# Tuning a minibinder against a Bacteroidota peptidase M15A domain protein

The target is a peptidase M15A C-terminal domain-containing protein from Bacteroidota.

Target sequence: MKRLLVYSLTLLLTSYAHFSVAAQSARYRAQLNIARQHGVPVLKSNAQLKTYVSKKKLTRVSSGKGYRVRGLDYSQPYLVPRAKTVLSQLAKAFYAKTGSTFTVTSLTRTTGSQNRLRRVNGNAVSGVSSHNYGSSFDISYVRFNGRKAPNSRLERALHAVLADFQARGQLLYIKEYHVSCFHVTAR

Starting binder: DEDEDEEDREYGLYMMYMFLLRNGMPKEKLESMLQQNPDELLDEYEEFLRRNFGDDDDDDERFRFF

This is the structural model for those sequences.
């Protein structure tokens, strides 16, 4: 088992890394494709974002039933209305299942904010993020009930609710192990 | 889907590997950790974040790739 896993990771860093990256690129491309379909362009600046808020194309996101919003150092607390609806329904389903809240750790980013992120994180993409369209949000799978409190039962429950919503065509998600979050885009 | 979960995990390990490599960890050391115990890569990644960016903040927005 361990030797096969190491061999697989070595292949990932040579042959399998190219294959795995291509597969993940397709999943992120699907996220971008649905993200752009909500009538909001790639947001470049906070001024542009405010324009779309005034047009009711973006709406404010605050903590609500089943979820908290935390630490938006590189994003703004807004989503397209459809994405806020999906977040709210997702959080209600999670709360109904578990009696607990999850934590949203990223919302809408402008390309200006993405550039600030790249200055402290060289691994952040230089191109368009699905967060730039206002229809994506990140959910921590290690923060529950308002604090960092890893819990495998709650993590599995969150994953199961996301998988159900995806199977019903409400969203696409990717589990991002390297940042302990689910990357979610509303359909 | 269990296949998507394994793909996500493998990609996460790849991203951690690349992060540490770009931040100066020798390739031979990274490969030695993977050969002996892949959990060591995760531990080293978490230790690097803690040492350089503060405790228990691996879900912090500043670490997003996407």
């Amino acid at each position: 088992m361990k030797r096969l896993l190491v061999y697989s990771l070595t292949l990932l860093l040579t042959s399998y890394a190219h294959f795995s990256v291509a597969a993940q690129s397709a999943r992120y491309r699907a996220q971008l494709n649905i993200a752009r379909q909500h009538g909001v362009p790639v947001l470049k600046s906070n001024a542009q974002l405010k324009t779309y808020v005034s047009k009711k194309k973006l709406t404010r996101v605050s903590s609500g039933k089943g979820y908290r919003v935390r630490g938006l150092d590189y994003s703004q607390p807004y989503l397209v209305p459809r994405a806020k609806t999906v977040l709210s329904q997702l959080a209600k389903a999670f709360y109904a299942k578990t009696g607990s809240t999850f934590t949203v750790t990223s919302l809408t980013r402008t390309t200006g904010s993405q550039n600030r992120l790249r200055r402290v994180n060289g691994n952040a993409v230089s191109g368009v993020s699905s967060h730039n369209y206002g229809s994506s949000f990140d959910i921590s799978y290690v923060r529950f009930n308002g604090r960092k409190a890893p819990n495998s039962r709650l993590e599995r429950a969150l994953h199961a609710v996301l998988a159900d919503f995806q199977a019903r065509g409400q969203l696409l998600y990717i589990k991002e192990y390297h940042v302990s979050c689910f990357h979610v885009t509303a359909r | 889907d269990e296949d998507e979960d394994e793909e996500d995990r493998e990609y996460g390990l790849y991203m951690m590997y690349m992060f540490l490599l770009r931040n100066g960890m020798p390739k031979e050391k990274l490969e030695s950790m993977l050969q002996q115990n892949p959990d060591e890569l995760l531990d080293e990644y978490e230790e690097f974040l803690r040492r350089n960016f503060g405790d228990d903040d691996d879900d912090d927005e500043r670490f997003r790739f996407f």

Every structure and every effect on binding here is a computational prediction, not a measurement.

## Step 1: E61K

The binder's Glu61 lies against target Leu72, Tyr74 and Ser106, with hydrogen bonds in that pocket and a salt bridge to Arg109. The predicted outcome for E61K, compared with the starting binder, is a gain, so it becomes the parent sequence. Lys61 pairs with target Asp73 and stays against Tyr74. The new charge pair may help, but the pose also shifts, bringing binder Tyr11 onto target His178.

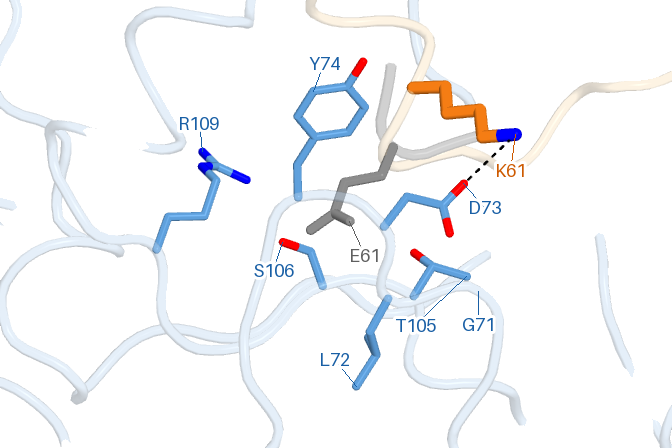
E61K near target Asp73, Tyr74 and Arg109, with the old side chain gray, the new one orange and target residues blue. Dashes in these pictures mark polar contacts in a single prediction; a bond that most other predictions lack is treated as absent in the text.

## Step 2: F66Y

Phe66, the binder's C-terminal residue, rests on target His178. With F66Y, modelled binding declines, and the parent stands. Tyr66 lies on target Tyr28 instead, and binder Glu10 loses its hydrogen bond to target Ser20. The added hydroxyl may favor a less useful placement of the ring.

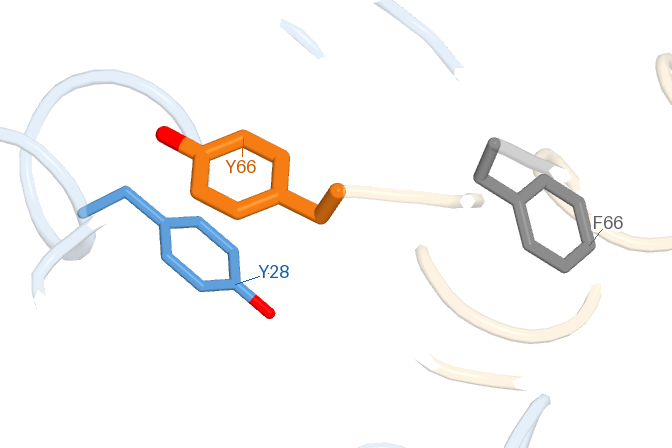
F66Y beside target Tyr28, with the old binder laid onto the new pose.

## Step 3: E10Q and G12S

In the binder's first helix, Glu10 contacts target Tyr16 and hydrogen-bonds to Ser20, while Gly12 only grazes target Tyr177 and His178. The double variant gains predicted affinity, and both swaps join the parent. Gln10 hydrogen-bonds to target Tyr16. Ser12 nestles against the target loop, hydrogen-bonding to His178 and the Tyr177 backbone. A small polar side chain plausibly fills the gap glycine left, though neither swap is tested alone.

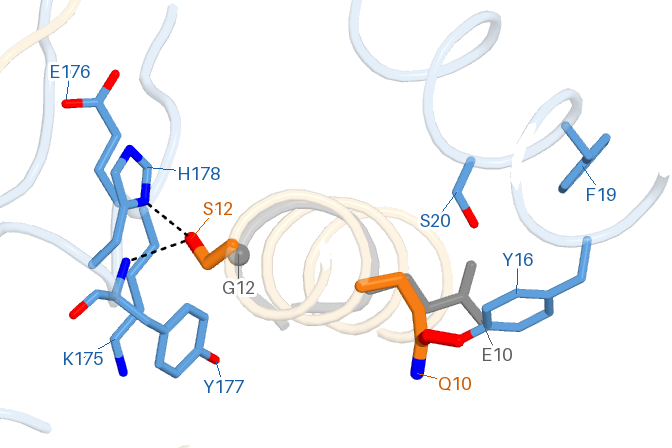
G12S and E10Q with target Tyr16, Ser20, Tyr177 and His178.

## Step 4: D59L and R64S

Binder Asp59, in an acidic loop, touches target Thr105 and forms a salt bridge with Arg143. Binder Arg64 hydrogen-bonds through its backbone to target Asn121. This variant shows sharply reduced binding in the model and is set aside. Leu59 finds no lasting contact, Ser64 only brushes the target, and the pose shifts. Leucine cannot pair with arginine, which may explain part of the loss.

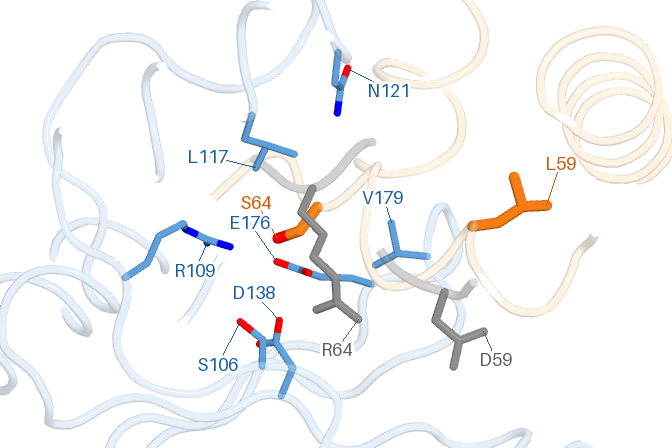
R64S and D59L, with target residues including Arg109, Asn121 and Asp138.

## Step 5: D58P and R64S

Binder Asp58 sits near the like-charged target Asp73, and Arg64 again has its backbone bond to target Asn121. There is reason to expect that these swaps make binding much weaker. Pro58 leans on target Lys148 and Ser64 keeps the backbone bond, but the pose shifts and binder Tyr11 leaves target His178. R64S is the common suspect with step 4, although proline could also constrain the loop unfavorably.

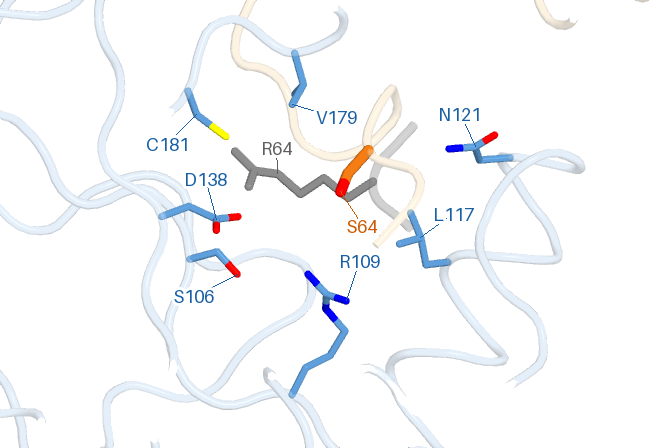
R64S with target Arg109, Leu117, Asn121 and Asp138.

## Step 6: R9P and Q35N

Binder Arg9 lies along target Tyr177, and Gln35, in the second helix, touches target Leu13. Against the parent, the computed outcome is a large loss. The complex cannot be placed reliably, so there are no new contacts to read. Proline probably disrupts the binder's first helix, though Q35N may contribute.

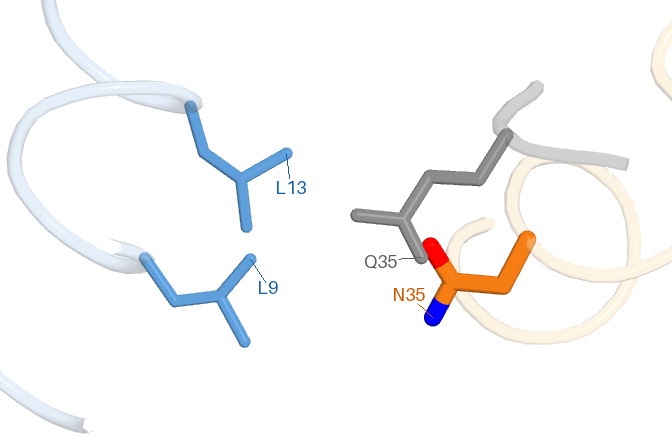
Q35N near target Leu9 and Leu13, with the variant laid onto the earlier design's pose.

## Step 7: F66Y

F66Y is now made in the parent carrying Gln10 and Ser12, where Phe66 has no persistent target contact. The predicted result is a steep decline. Tyr66 again settles on target Tyr28, while binder Asp8 and Arg64 lose their contacts with target Ile174 and Asn121, respectively. The Tyr28 contact seems to come at a cost elsewhere.

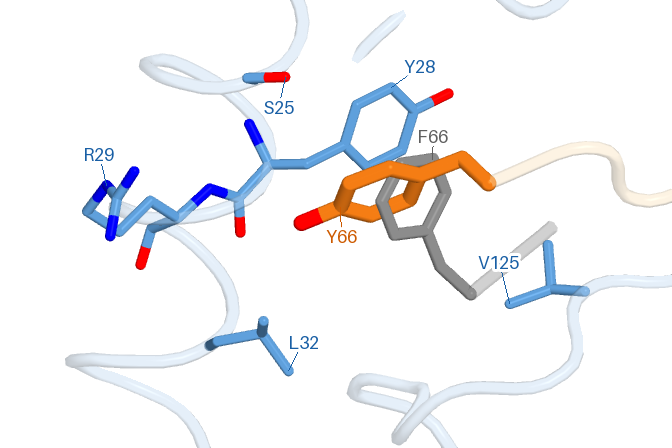
F66Y near target Tyr28 and Val125, with the old binder laid onto the new pose.

## Step 8: D59R and F66L

These swaps replace binder Asp59, the partner of target Arg143, and the loosely placed Phe66. The variant loses predicted affinity. Arg59 gives up the salt bridge and sits near target Lys148, while Leu66 only skims the surface. Repulsion from this basic patch is a reasonable explanation, but the two effects cannot be separated.

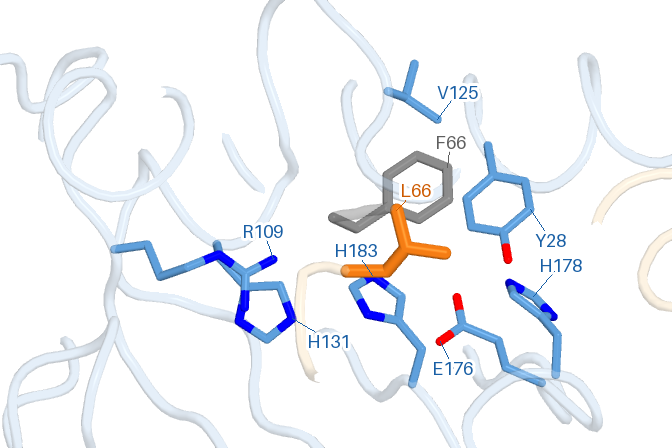
F66L with target Tyr28, Arg109, Val125 and His178.

## Step 9: L42K

Leu42, in the binder's third helix, makes no consistent contact with the target. L42K shows greatly reduced binding in the prediction. Lys42 reaches target Tyr177 and Ser180 and hydrogen-bonds to both, but binder Glu4, Asp8 and Tyr11 all lose contacts. Leucine may support the binder's own helix packing, or lysine may crowd the first helix.

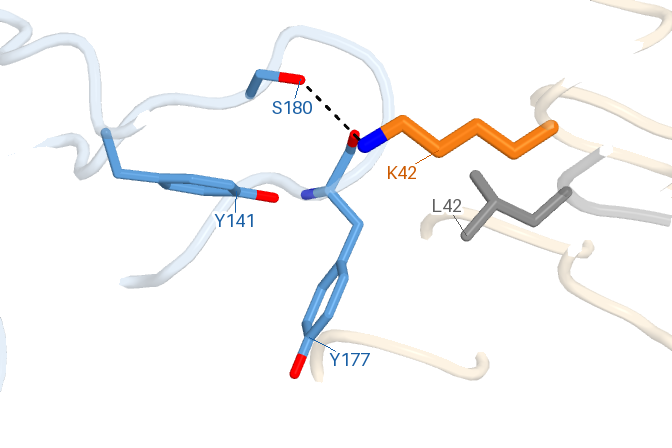
L42K with target Tyr141, Tyr177 and Ser180.

## Step 10: F19N and R64G

Binder Phe19 has no stable target partner, and Arg64 makes its backbone bond to target Asn121. We can expect this pair to weaken binding substantially. Asn19 touches target Gly122, Gly64 disengages, and in the shifted pose binder Tyr11 and Tyr45 lose their contacts with target His178. Shortening residue 64 again accompanies a large loss, though removing Phe19 could also loosen the fold.

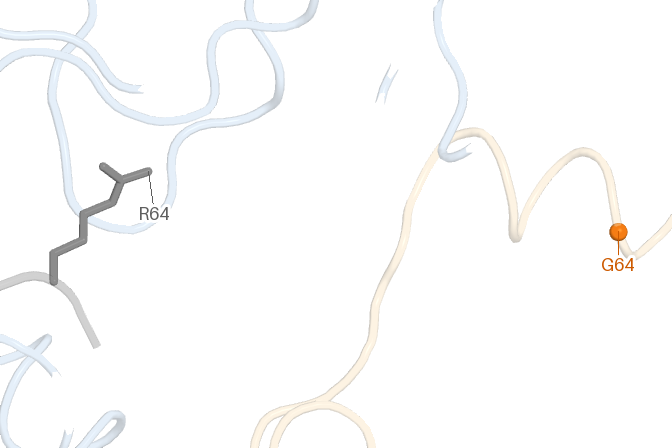
R64G, with the old binder laid onto the new pose and no target residue close enough to draw.

## Step 11: D55W

Asp55, in the binder's acidic loop, just reaches target Lys148. Relative to the parent, the modelled outcome for D55W is a large loss. Trp55 finds no regular partner, and the contacts do little to explain so large a drop. A bulky, uncharged ring may suit this loop poorly.

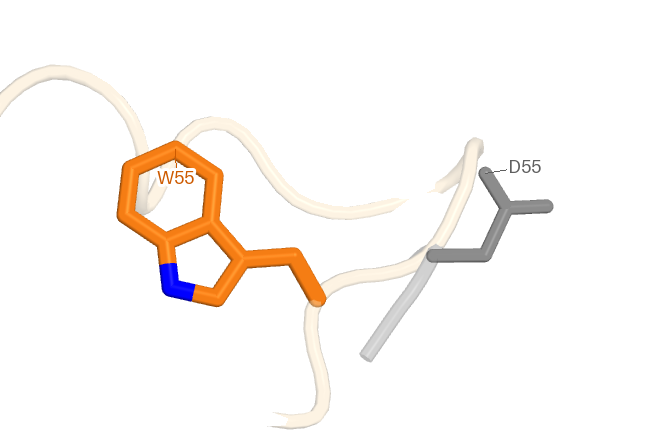
D55W, with the old binder laid onto the new pose and no target residue close enough to draw.

## Step 12: Y14P and Q35F

Binder Tyr14 rests against target Val21, and Gln35 against target Leu13. With both swapped, computed binding declines sharply, and no trustworthy pose emerges. As in step 6, proline in the first helix is the likely cause, but both variants also alter Gln35.

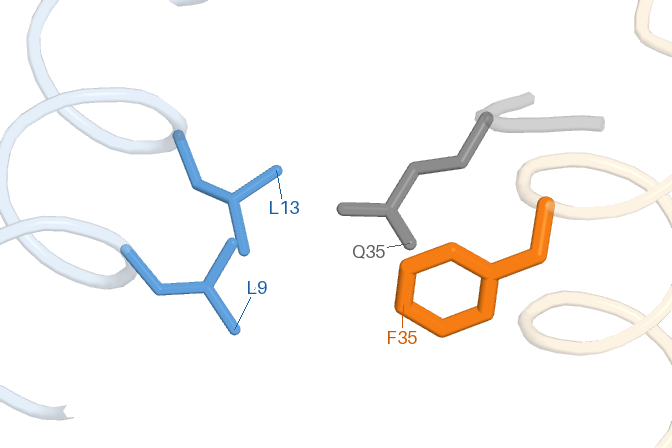
Q35F near target Leu9 and Leu13, with the variant laid onto the earlier design's pose.

## Step 13: D59E and F65A

Binder Asp59 contacts target Thr105 and Arg143, while Phe65 has no settled partner. This variant is predicted to lose affinity. Glu59 preserves the aspartate's contacts, salt bridge included, and Ala65 hardly meets the target. That casts suspicion on the missing ring, although glutamate's extra length could also matter.

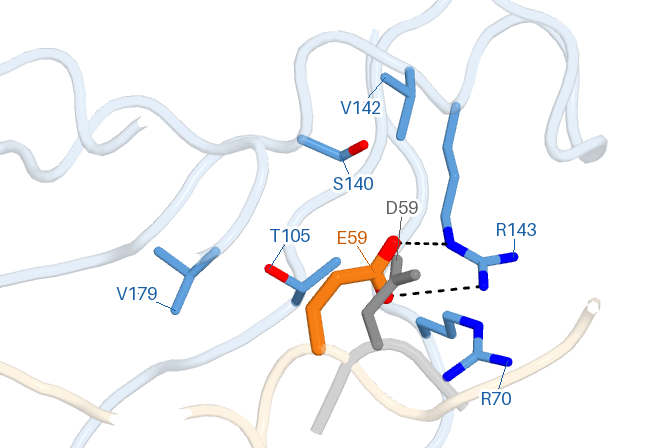
D59E with target Arg70, Thr105 and Arg143.

## Step 14: R22H

Arg22, in the binder's first helix, lies against target Asn123. R22H shows reduced binding in the model, so the parent is still that of step 3. His22 only grazes target Gly122 and Asn123, suggesting that it lacks arginine's reach.

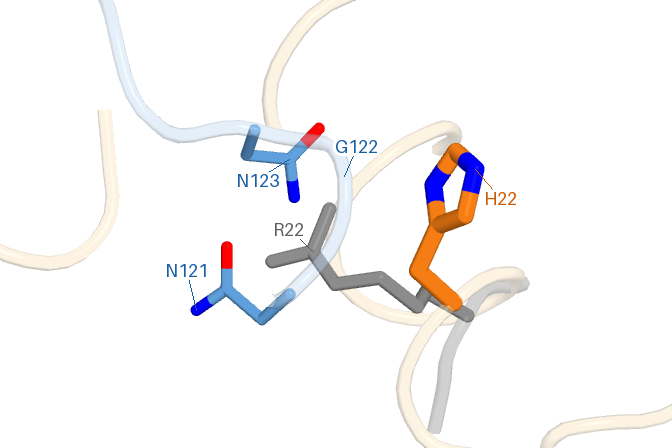
R22H with target Asn121, Gly122 and Asn123.

## Step 15: D60E and F63L

In the binder's fourth helix, Asp60 hydrogen-bonds to the backbone of target Asp73, and Phe63 brushes target Asn121 and Val179. These swaps are expected to strengthen binding, and both are kept. Glu60 enters the pocket Glu61 occupied at the start, hydrogen-bonding to target Ser75, Ser106 and the Asp73 and Tyr74 backbone, and pairing with Arg109. Leu63 settles on target Leu117. Glutamate's longer reach may outweigh the nearby charge of Asp73, but the new hydrophobic contact could share the credit.

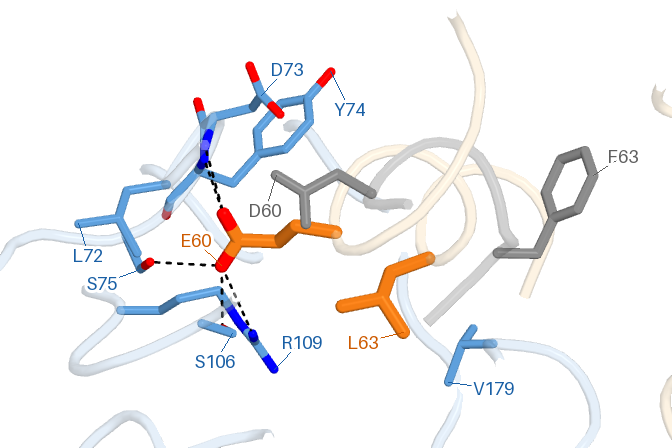
D60E and F63L with target Leu72, Asp73, Tyr74, Ser75, Ser106 and Arg109.

## The resulting binder

The best design overall carries E10Q, G12S, D60E, E61K and F63L. It is predicted to bind far better than the start, with a confidently modelled interface.

Final binder: DEDEDEEDRQYSLYMMYMFLLRNGMPKEKLESMLQQNPDELLDEYEEFLRRNFGDDDDDEKRLRFF

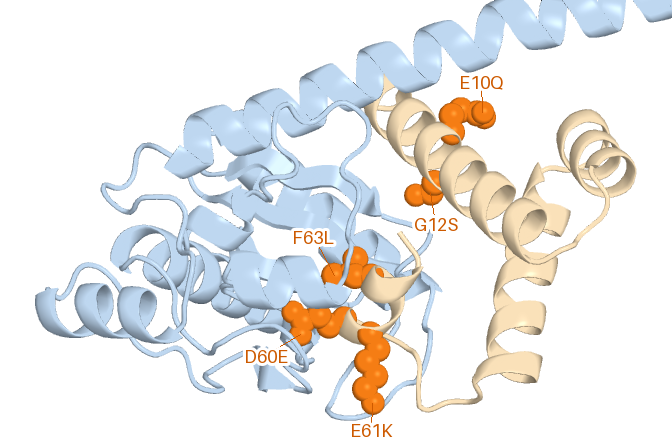
The final complex, with the target pale blue, the binder pale orange and side chains that differ from the start as orange spheres.

## What this target wants

The predictions favor an unbroken first helix in the binder. Its acidic Glu4 and Asp8 pair with target Arg27, Arg9 lies on target Tyr177, and a small polar Ser12 bonds to the Tyr177–His178 loop. Binder Tyr11, Met15, Met16 and Tyr45 surround target His178 with aromatic and hydrophobic side chains.

Toward the binder's C-terminus, the models favor acids at 58 and 59, facing the basic patch of target Arg70, Arg143 and Lys148. They also favor glutamate at 60 for the target's Ser106–Arg109 pocket, lysine at 61 beside target Asp73, and leucine at 63 against target Leu117. Of these, only Lys61 is tested alone.

Single swaps argue for keeping binder Arg22, Leu42, Asp55 and Phe66, even where their target contacts are sparse. Paired swaps argue, less firmly, against proline in the first helix, losing the negative charge at 59, or shortening Arg64 or Phe65. New contacts that displace existing ones, as with Lys42 and Tyr66, are predicted to be a poor trade.